Sequence changes in a nanobody against a bacterial Hpt domain-containing protein

The target is an Hpt domain-containing protein from Bacteria, and the sequence shown may be one domain of it: MIPQNQPGPLRISIDPDLRDLIPGFLQNRRLDIQALQEAVVVGNFDTIRTVGHRMRGDGGGYGFHMISEIGHALETAALQKNSQEITVRVQELTTYLGRIEVVYE
The starting design is a nanobody, with residues numbered sequentially along the chain: QVQLVESGGGLVQAGGSLRLSCAASGIDDSKSIFAWYRQDPGKQRALVARISRSRRIKYDDSVKGRFTISRDNAKNTVHLQMNSLKPEDTAVYYCNALAPTDDRGYWGQGTQVTVSS

The predicted pose of the binder on its target:
């Protein structure tokens, strides 16, 4: 069994001018996980590609480069209809969102 | 539909100036946060300057005193005045807008800035 527990939170420094945007942005990423999990089960790769493309574009501007990287990987995997890779990337996003601690500075 | 279109890039000699413009449409300028980013080959886009809804401004340290970001809400434009350009400023520059009403971040197509020695 590969351990799934990770060390303490991943500190993400965000510009204070974005403070009122971040909770909504992150909650929408949690909703994206649900949508991606449903889409991969039924093979709806168009939804996965669209969500991935959106995450790819949005993450960096909000200060979350890892979200952009995961979005890119999801978009690529959806174009290839690679359900196994999609599942891996959805779990990566879930783990990332559970680890981050946002600090405004 | 949101669109950001950059213009004003080009070739300039070191010590020269360029003014980048970003025309924004389909977005509520008064509620949006605008920024300029740059991308060197093989690297992630890096913040150059951001101007908030309240017009608070943040600059990357490498451009402070040389670059000035401004916005004109009446014309739906954002500008980056780039003075005292150095070869190290050579990059593709991207306009970015964060739109709180839909939690999206939008990007323009990028405009090349090349500073020759």
């Amino acid at each position: 069994m590969i351990p799934q527990n990770q060390p303490g939170p991943l500190r993400i420094s965000i510009d204070p001018d974005l403070r009122d945007l971040i909770p909504g942005f992150l909650q929408n990423r949690r909703l994206d996980i649900q949508a991606l999990q449903e889409a991969v089960v039924v093979g709806n790769f168009d939804t996965i590609r669209t969500v991935g493309h959106r995450m790819r574009g949005d993450g960096g501007g909000y200060g979350f480069h890892m979200i952009s990287e995961i979005g890119h990987a999801l978009e690529t995997a959806a174009l290839q209809k690679n359900s196994q890779e999609i599942t891996v990337r959805v779990q990566e996003l879930t783990t990332y969102l559970g680890r981050i601690e946002v600090v405004y500075e | 539909q949101v669109q950001l279109v950059e213009s004003g890039g080009g070739l300039v000699q070191a010590g020269g100036s360029l003014r980048l413009s970003c025309a924004a449409s389909g977005i509520d300028d008064s509620k949006s946060i605008f920024a300029w980013y740059r991308q060197d080959p093989g690297k992630q886009r890096a913040l150059v300057a951001r101007i908030s809804r309240s017009r608070r401004i943040k600059y990357d340290d490498s451009v402070k005193g040389r670059f000035t970001i401004s916005r004109d809400n009446a014309k739906n434009t954002v500008h980056l005045q780039m003075n005292s350009l150095k070869p190290e400023d050579t990059a593709v520059y991207y306009c970015n807008a964060l739109a709180p009403t839909d939690d999206r971040g939008y990007w323009g197509q990028g405009t090349q800035v090349t500073v020759s020695s």
All structures and outcomes described here are computed by a structural model; they are plausible predictions, and none has been verified by measurement.

The first variant carries the substitution R104S in CDR3, with the starting design as the baseline. R104 of the binder lies against R54 and D58 on the target's helices. It forms a salt bridge with D58 and a backbone hydrogen bond to Y62, although its positive charge also sits close to the like charge of R54. The substitution is predicted to diminish binding greatly, and the baseline is unchanged. The model gives no reliable placement for this variant, so its new contacts cannot be read. A likely reason is that serine, small and uncharged, cannot replace the salt bridge with the target's D58.

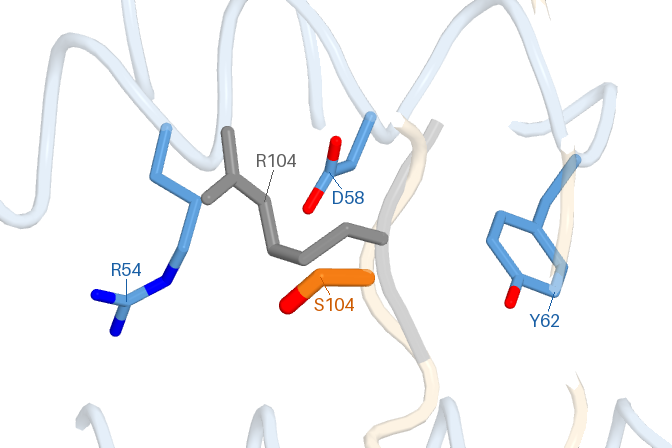
Close-up of R104S, with the old side chain in gray, the new one in orange and the target's R54, D58 and Y62 in blue. Throughout, dashed lines are the polar contacts of just the one model drawn; the text follows the consensus of the predictions, so the two can differ.

The second variant combines K58R, in CDR2, with L98W, in CDR3. In the baseline, K58 makes only marginal contact with the target's D15, whereas L98 sits against L18, G61 and Y62. Predicted affinity is far lower, and the starting design remains the baseline. The binder's position on the target is again too uncertain for contacts to be described. The bulk of tryptophan may be too much for the space that leucine fills, but the two substitutions are not separated here.

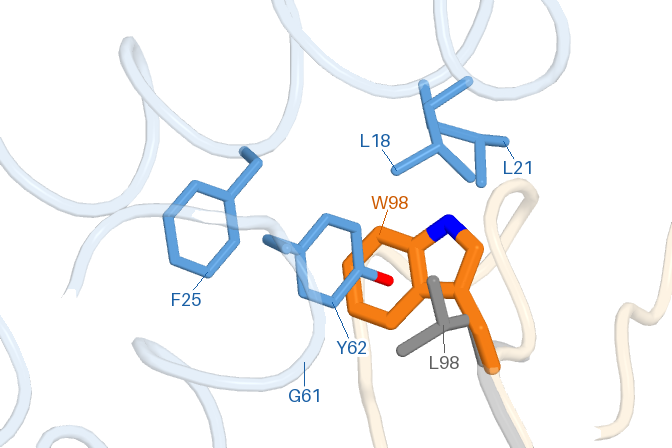
Close-up of L98W, with the variant laid onto the earlier design's pose and the target's L18, L21, F25, G61 and Y62 shown.

The third variant returns to position 104 with R104I. The arginine being replaced has the contacts already described: the target's R54 and D58 beside it, the salt bridge with D58 and the backbone hydrogen bond to Y62. The modelled interface deteriorates severely, and the substitution is not carried forward. No dependable arrangement emerges from the model. Isoleucine has more bulk than serine but likewise no charge, which suggests that filling space does not make up for losing arginine's positive charge beside D58.

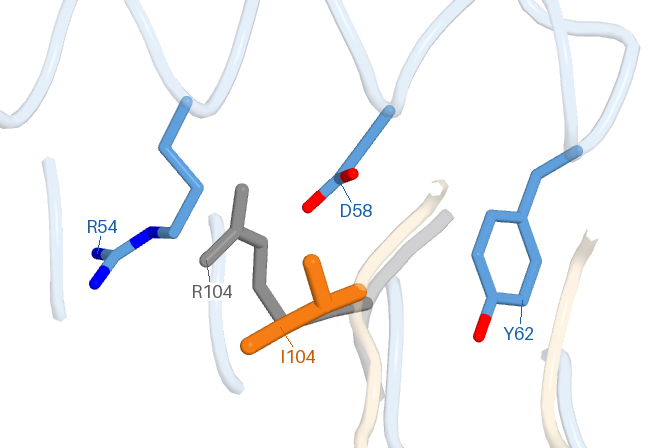
Close-up of R104I, with the target's R54, D58 and Y62 shown.

The fourth variant pairs R50G in CDR2 with D103G in CDR3. R50 forms a salt bridge with D15, in a loop of the target, and D103 forms a hydrogen bond to N28. This variant is far inferior by the computed score, so the starting design is retained. Its pose is not trustworthy enough to show what either glycine does. Glycine has no side chain with which to replace the salt bridge or the polar contact, and the loss may come from either position or from both.

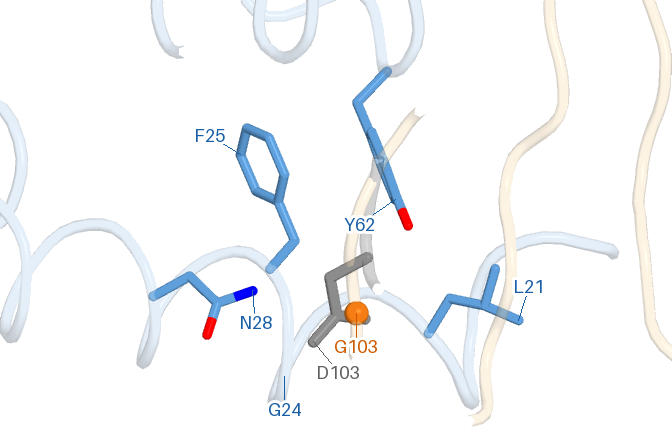
Close-up of D103G, with the target's L21, G24, F25, N28 and Y62 shown.

The fifth variant joins R50F to R104Y. Both arginines face acidic residues of the target in the baseline, R50 pairing with D15 and R104 with D58. The pair of substitutions is predicted to diminish binding strongly, and neither is kept. The model does not settle on a credible complex. Two positive charges are replaced by uncharged aromatic rings, which plausibly leaves D15 and D58 without partners, though the share of each substitution is unknown.

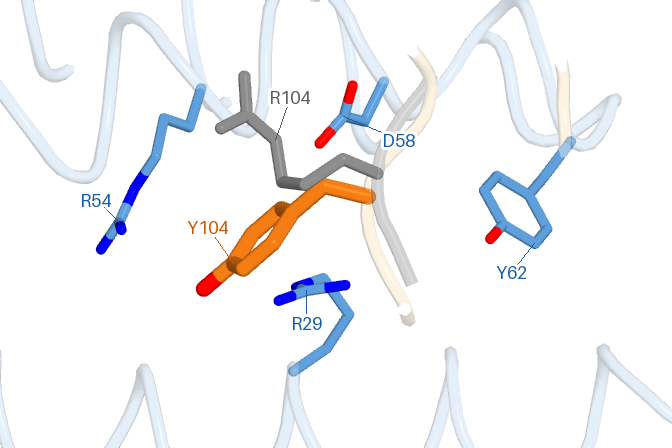
Close-up of R104Y, with the target's R29, R54, D58 and Y62 shown.

In the sixth variant, L98F is the only substitution. The leucine lies in CDR3 against the target's L18, G61 and Y62, a largely nonpolar patch. Predicted affinity decreases by a wide margin, and the baseline stays as it is. With no confident placement of the binder, the fate of the aromatic ring is not visible. Since phenylalanine is also nonpolar, its larger size is the more likely difficulty.

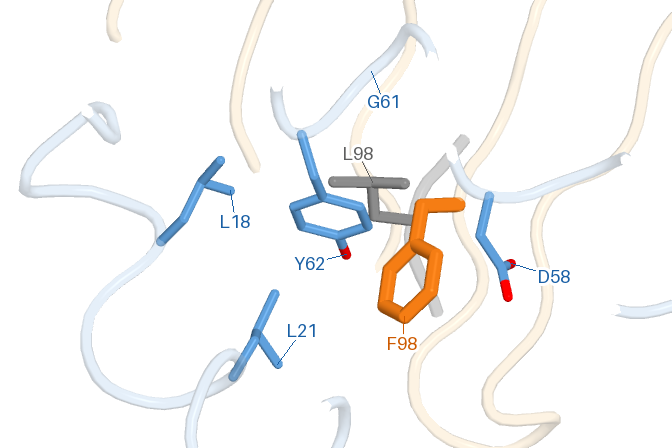
Close-up of L98F, with the target's L18, L21, D58, G61 and Y62 shown.

The seventh variant carries G105A, near the end of CDR3. G105 has no side chain, and its contact with the target is a backbone hydrogen bond to D58. The modelled interface improves, and G105A is carried into the new baseline. A105 keeps the hydrogen bond and adds contact with the target's Y62, while the side chain of the binder's R53 gains a hydrogen bond to the backbone of D17. R104 loses its backbone hydrogen bond to Y62. The small nonpolar methyl group probably suits the space beside the tyrosine.

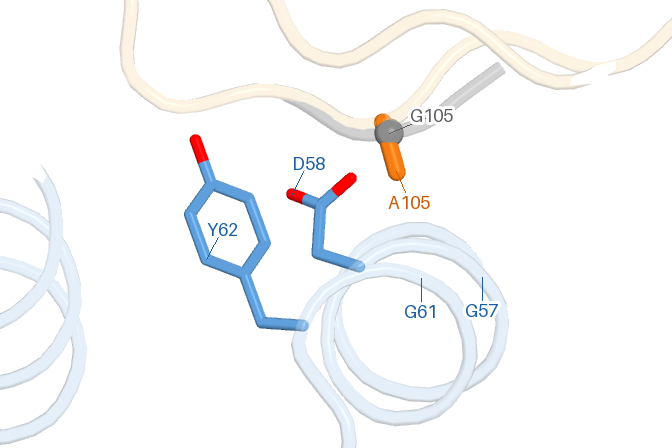
Close-up of G105A, with the target's G57, D58, G61 and Y62 shown.

The eighth variant is R56M in CDR2. In the baseline, R56 rests against the target's D17 and forms a salt bridge with it. Predicted affinity is lower, and arginine is retained. M56 has no lasting contact with the target. Methionine is uncharged, so the likely cause is the loss of the attraction to D17.

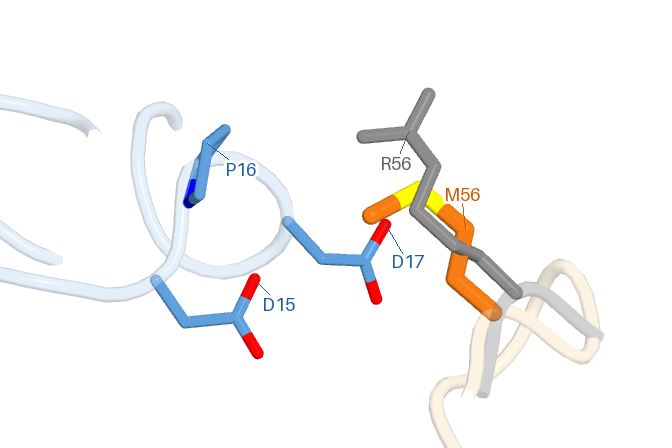
Close-up of R56M, with the target's D15, P16 and D17 shown.

The ninth variant places an acid at position 98 with L98E. The leucine still occupies its place against the target's L18, G61 and Y62. The substitution is predicted to diminish binding greatly, and the baseline does not change. The model offers no dependable pose from which to read new contacts. A negative charge is poorly matched to a mostly nonpolar patch, which probably accounts for at least part of the loss.

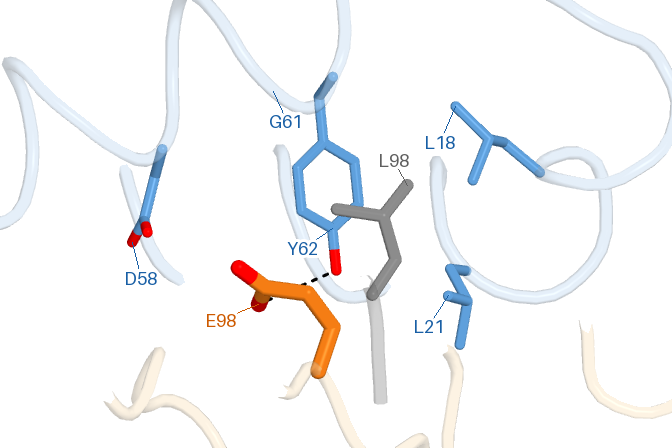
Close-up of L98E, with the target's L18, L21, D58, G61 and Y62 shown.

The tenth variant combines S54T in CDR2 with R104Y in CDR3. The binder's S54 has no lasting contact with the target, while R104 lies against the target's R54 and D58 and forms a salt bridge with D58. The variant is inferior by the computed score, and neither substitution is kept. Y104 lies against the target's R54 and forms a hydrogen bond to it, but the salt bridge with D58 is gone. T54 remains without steady contact. Elsewhere, D103 of the binder touches N28 and pairs with the target's R29, and A105 touches D58. These additions evidently do not compensate, perhaps because tyrosine cannot supply the positive charge that faces D58.

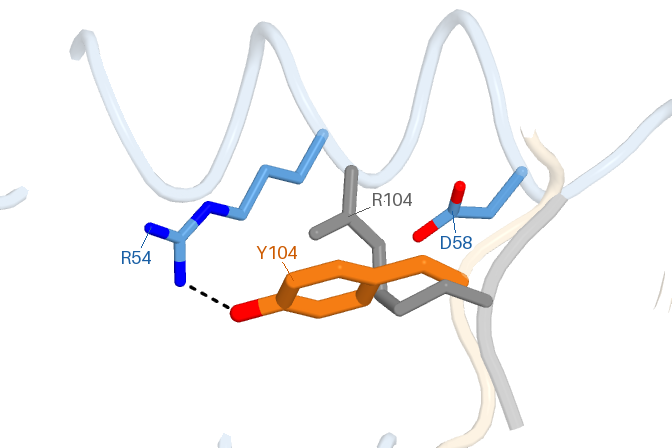
Close-up of R104Y, with the target's R54 and D58 shown.

The eleventh variant carries P100R in CDR3. P100 rests against L21 on a helix of the target and offers no charge to the acidic residues nearby. The substitution is predicted to boost binding strongly, and P100R joins G105A in the baseline. R100 keeps the contact with L21 and adds a salt bridge with D20. In addition, R50 now touches the target's L18 and the backbone of D102 bonds to N28, whereas R53 loses its hydrogen bond to the backbone of D17. The new pairing of opposite charges with D20 is the likeliest source of the gain.

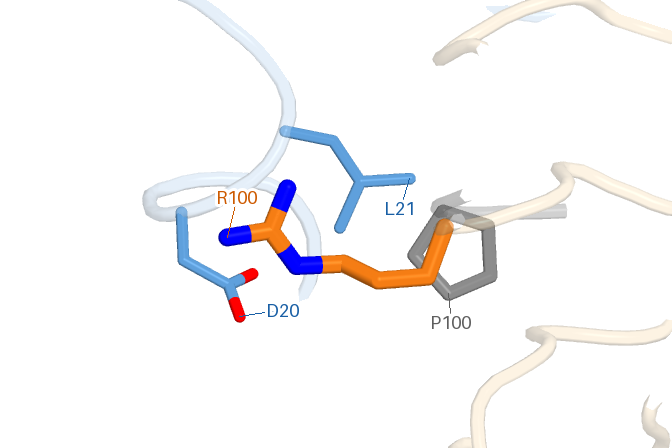
Close-up of P100R, with the target's D20 and L21 shown.

The twelfth variant is D102Q, also in CDR3. D102 meets the target through its backbone, which forms a hydrogen bond to N28. Predicted affinity falls sharply, and the baseline keeps its aspartate. Q102 has no steady contact, and the changes spread to its neighbours: D103 loses its contact with G24 and its backbone hydrogen bond to Y62, and R50 no longer touches L18. L98 gains contact with L21, and A105 with Y62. The contacts alone do not fully explain so large a drop; the loss of the acid's negative charge may contribute.

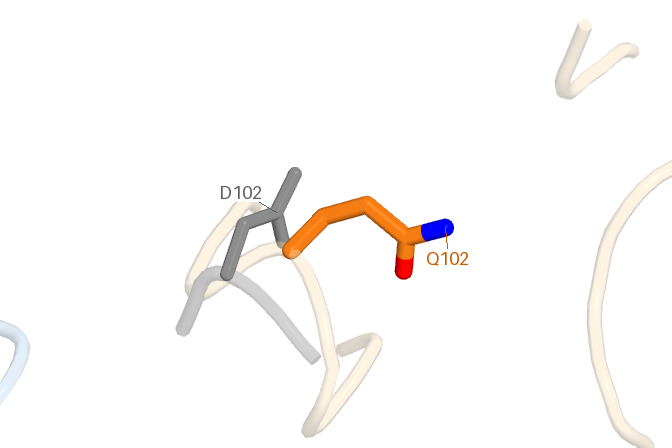
Close-up of D102Q, with no target residue close enough to be drawn.

The thirteenth variant pairs K58R in CDR2 with D103L in CDR3. K58 has only slight contact with the target's D15. D103 lies against G24, and its backbone forms a hydrogen bond to Y62. The modelled interface is better, and both substitutions enter the baseline. R58 forms a salt bridge with D15 and a side-chain hydrogen bond to the backbone of E105, at the end of the target chain. L103 keeps the contact with G24 and the backbone bond to Y62, and also reaches L21. Three contacts disappear: R50 with L18, the D102 backbone with N28, and R104 with the side of D58. The added charge pairing and nonpolar contact both fit the improvement, but it cannot be divided between the two substitutions.

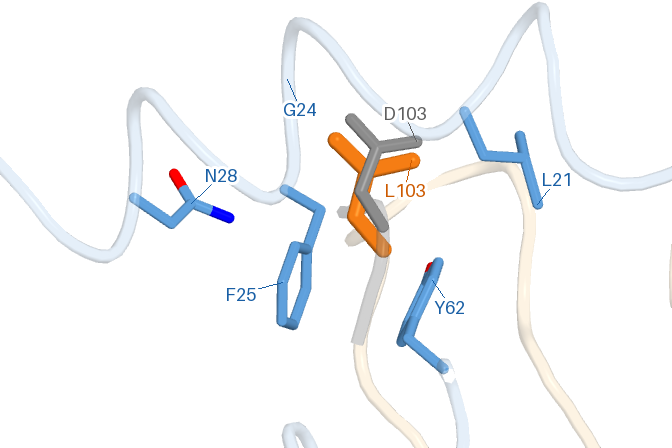
Close-up of D103L, with the target's L21, G24, F25, N28 and Y62 shown.

The fourteenth variant is F34L in CDR1. F34 has no steady contact with the target in the baseline. Predicted affinity is essentially unchanged, and the phenylalanine is kept. L34 does not touch the target steadily either. Exchanging one nonpolar residue for another away from the interface would be expected to matter little.

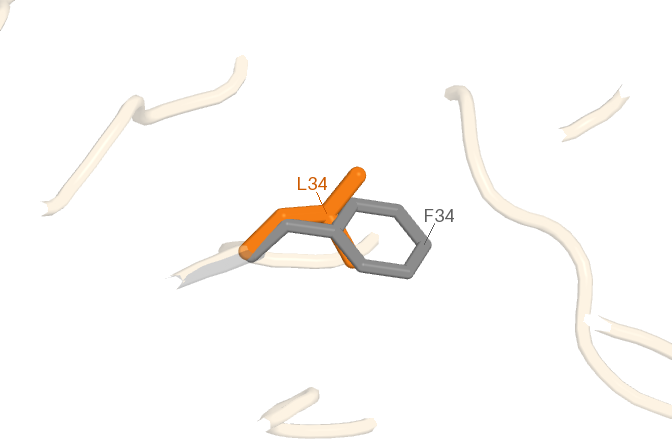
Close-up of F34L, with no target residue close enough to be drawn.

The fifteenth variant changes two CDR2 positions, R50L and S52R. R50 forms the salt bridge with the target's D15, and S52 touches D17 and forms a hydrogen bond to it. The combination is far inferior by the computed score, so the baseline is retained. L50 has only marginal contact with D15 and D17. R52 gains a salt bridge with D17 and a hydrogen bond to its backbone, while the binder's Y37 loses its hydrogen bond to the backbone of G61. The new charge at position 52 apparently does not offset the loss of the one facing D15, although the effects of the two substitutions remain entangled.

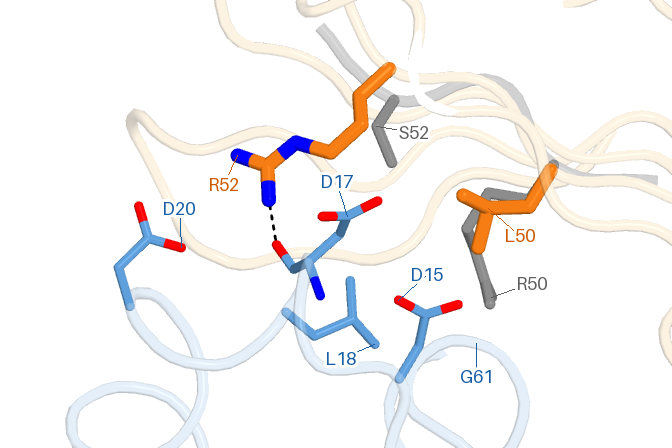
Close-up of S52R and R50L, with the target's D15, D17, L18, D20 and G61 shown.

The sixteenth variant carries A99V in CDR3. A99 has no more than a glancing contact with the target's Y62. The substitution has no appreciable predicted effect, and alanine remains in the baseline. V99 has no lasting contact with the target. The original contact is so slight that its loss would be expected to cost little.

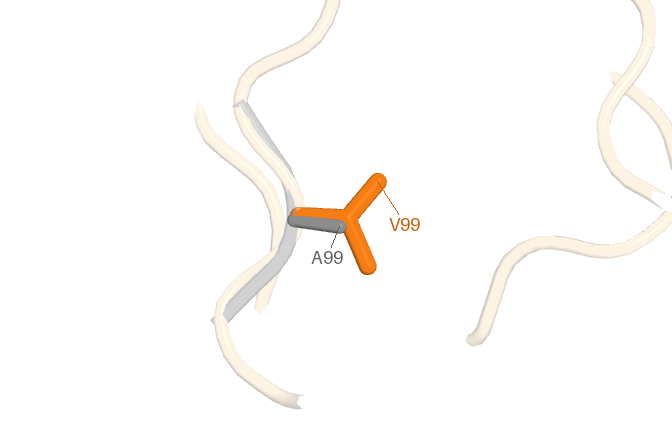
Close-up of A99V, with no target residue close enough to be drawn.

The seventeenth variant joins R53N in CDR2 to R104K in CDR3. R53 forms a salt bridge with the target's D20, and R104 pairs with D58 while lying against R54. Predicted affinity is about the same, and the baseline is left as it is. N53 has no steady contact, and K104 still rests against R54 but shows no salt bridge with D58. The result may reflect lysine's retained positive charge at position 104 and the second arginine, R100, that still faces D20. Opposing effects of the two substitutions are also possible.

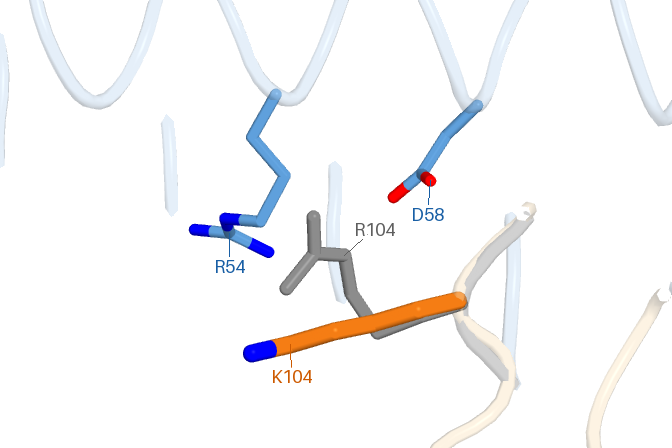
Close-up of R104K, with the target's R54 and D58 shown.

The eighteenth variant combines N96S with R104Q, both in CDR3. N96 makes slight contact with the target's G61, and R104 has its salt bridge with D58 and its contact with R54. Predicted affinity decreases, and neither substitution is adopted. S96 has no steady contact, and Q104 meets R54, D58 and Y62 only weakly. Glutamine is polar but uncharged, so the lost salt bridge is a plausible cause, with some contribution from position 96 not excluded.

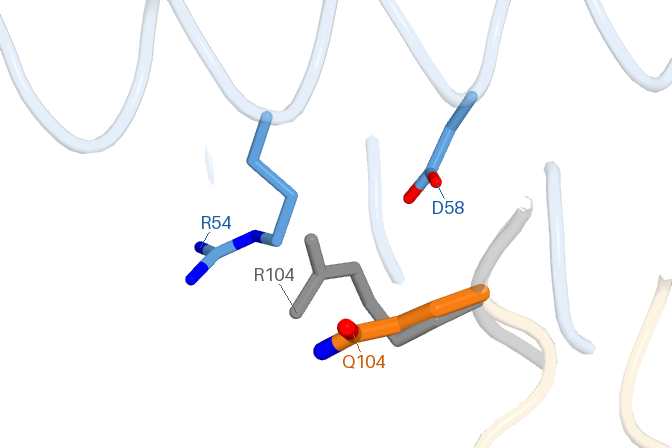
Close-up of R104Q, with the target's R54 and D58 shown.

The nineteenth variant pairs R100K with R104M in CDR3. R100 forms a salt bridge with the target's D20 and touches L21, while R104 pairs with D58 and lies against R54. The variant is predicted to diminish binding, and both arginines stay. K100 preserves both contacts of its predecessor. M104 still lies against R54 but has no salt bridge with D58. The uncharged methionine is therefore the more visible weakness, though the pair does not prove which substitution is responsible.

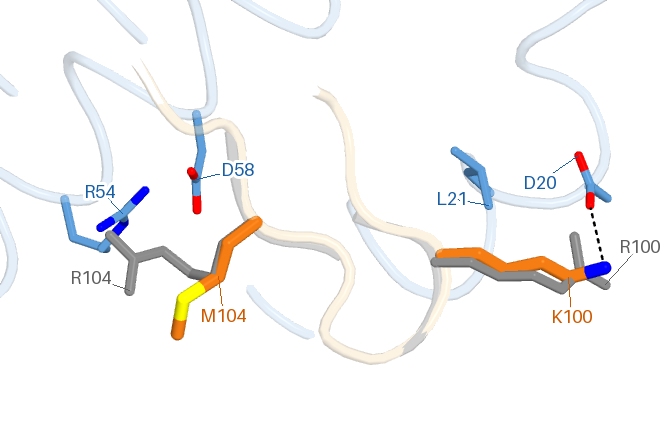
Close-up of R104M and R100K, with the target's D20, L21, R54 and D58 shown.

The overall best design is thus the baseline established by the thirteenth variant. It differs from the starting design by K58R, P100R, D103L and G105A, and its predicted affinity is far higher: QVQLVESGGGLVQAGGSLRLSCAASGIDDSKSIFAWYRQDPGKQRALVARISRSRRIRYDDSVKGRFTISRDNAKNTVHLQMNSLKPEDTAVYYCNALARTDLRAYWGQGTQVTVSS

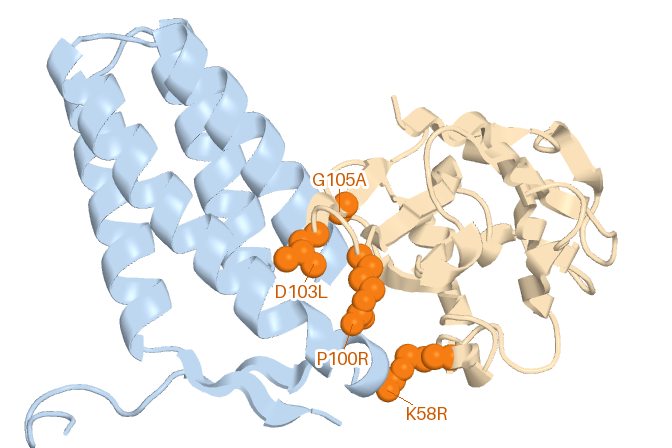
The whole final complex, with the target in pale blue, the binder in pale orange and the side chains that differ from the starting design as orange spheres.

The predictions favor a binder that sets positive side chains against the acidic residues of this target. The clearest case is position 100, where arginine in place of proline, changed alone, adds a salt bridge with D20 and brings a large predicted gain. Arginine at 56 is also supported by a single substitution, since methionine loses D17 and ranks lower. At position 50, glycine, phenylalanine and leucine all accompany large predicted losses, which is consistent with a need for arginine facing D15, but each arrives with a second substitution. Arginine at 58 reaches D15 and E105 in the best design, with its separate value unresolved.

Position 104 calls for a positive charge near D58, despite the neighbouring R54. Serine and isoleucine alone are strongly unfavorable, and tyrosine, glutamine and methionine appear only in weaker combinations. Lysine is the one replacement found without a predicted loss, and it too comes with a partner. Position 53 seems more tolerant, because asparagine accompanies that same neutral result.

The nonpolar part of the interface needs side chains of suitable size. Leucine at 98 fits against L18, G61 and Y62; phenylalanine and glutamate alone are far worse, and tryptophan is far worse in combination. Alanine at 105 is favored over glycine, adding a small contact with Y62 while keeping the backbone bond to D58. Leucine at 103 suits L21 and G24 in the best design, but its gain is shared with K58R.

What the predictions advise against is removing the arginines that face D17 and D58, or placing bulk or negative charge at 98. Aspartate at 102 is also best left alone, even though its contacts do not fully explain why. Positions 34 and 99, which have little or no contact with the target, offer little to gain from the substitutions seen here.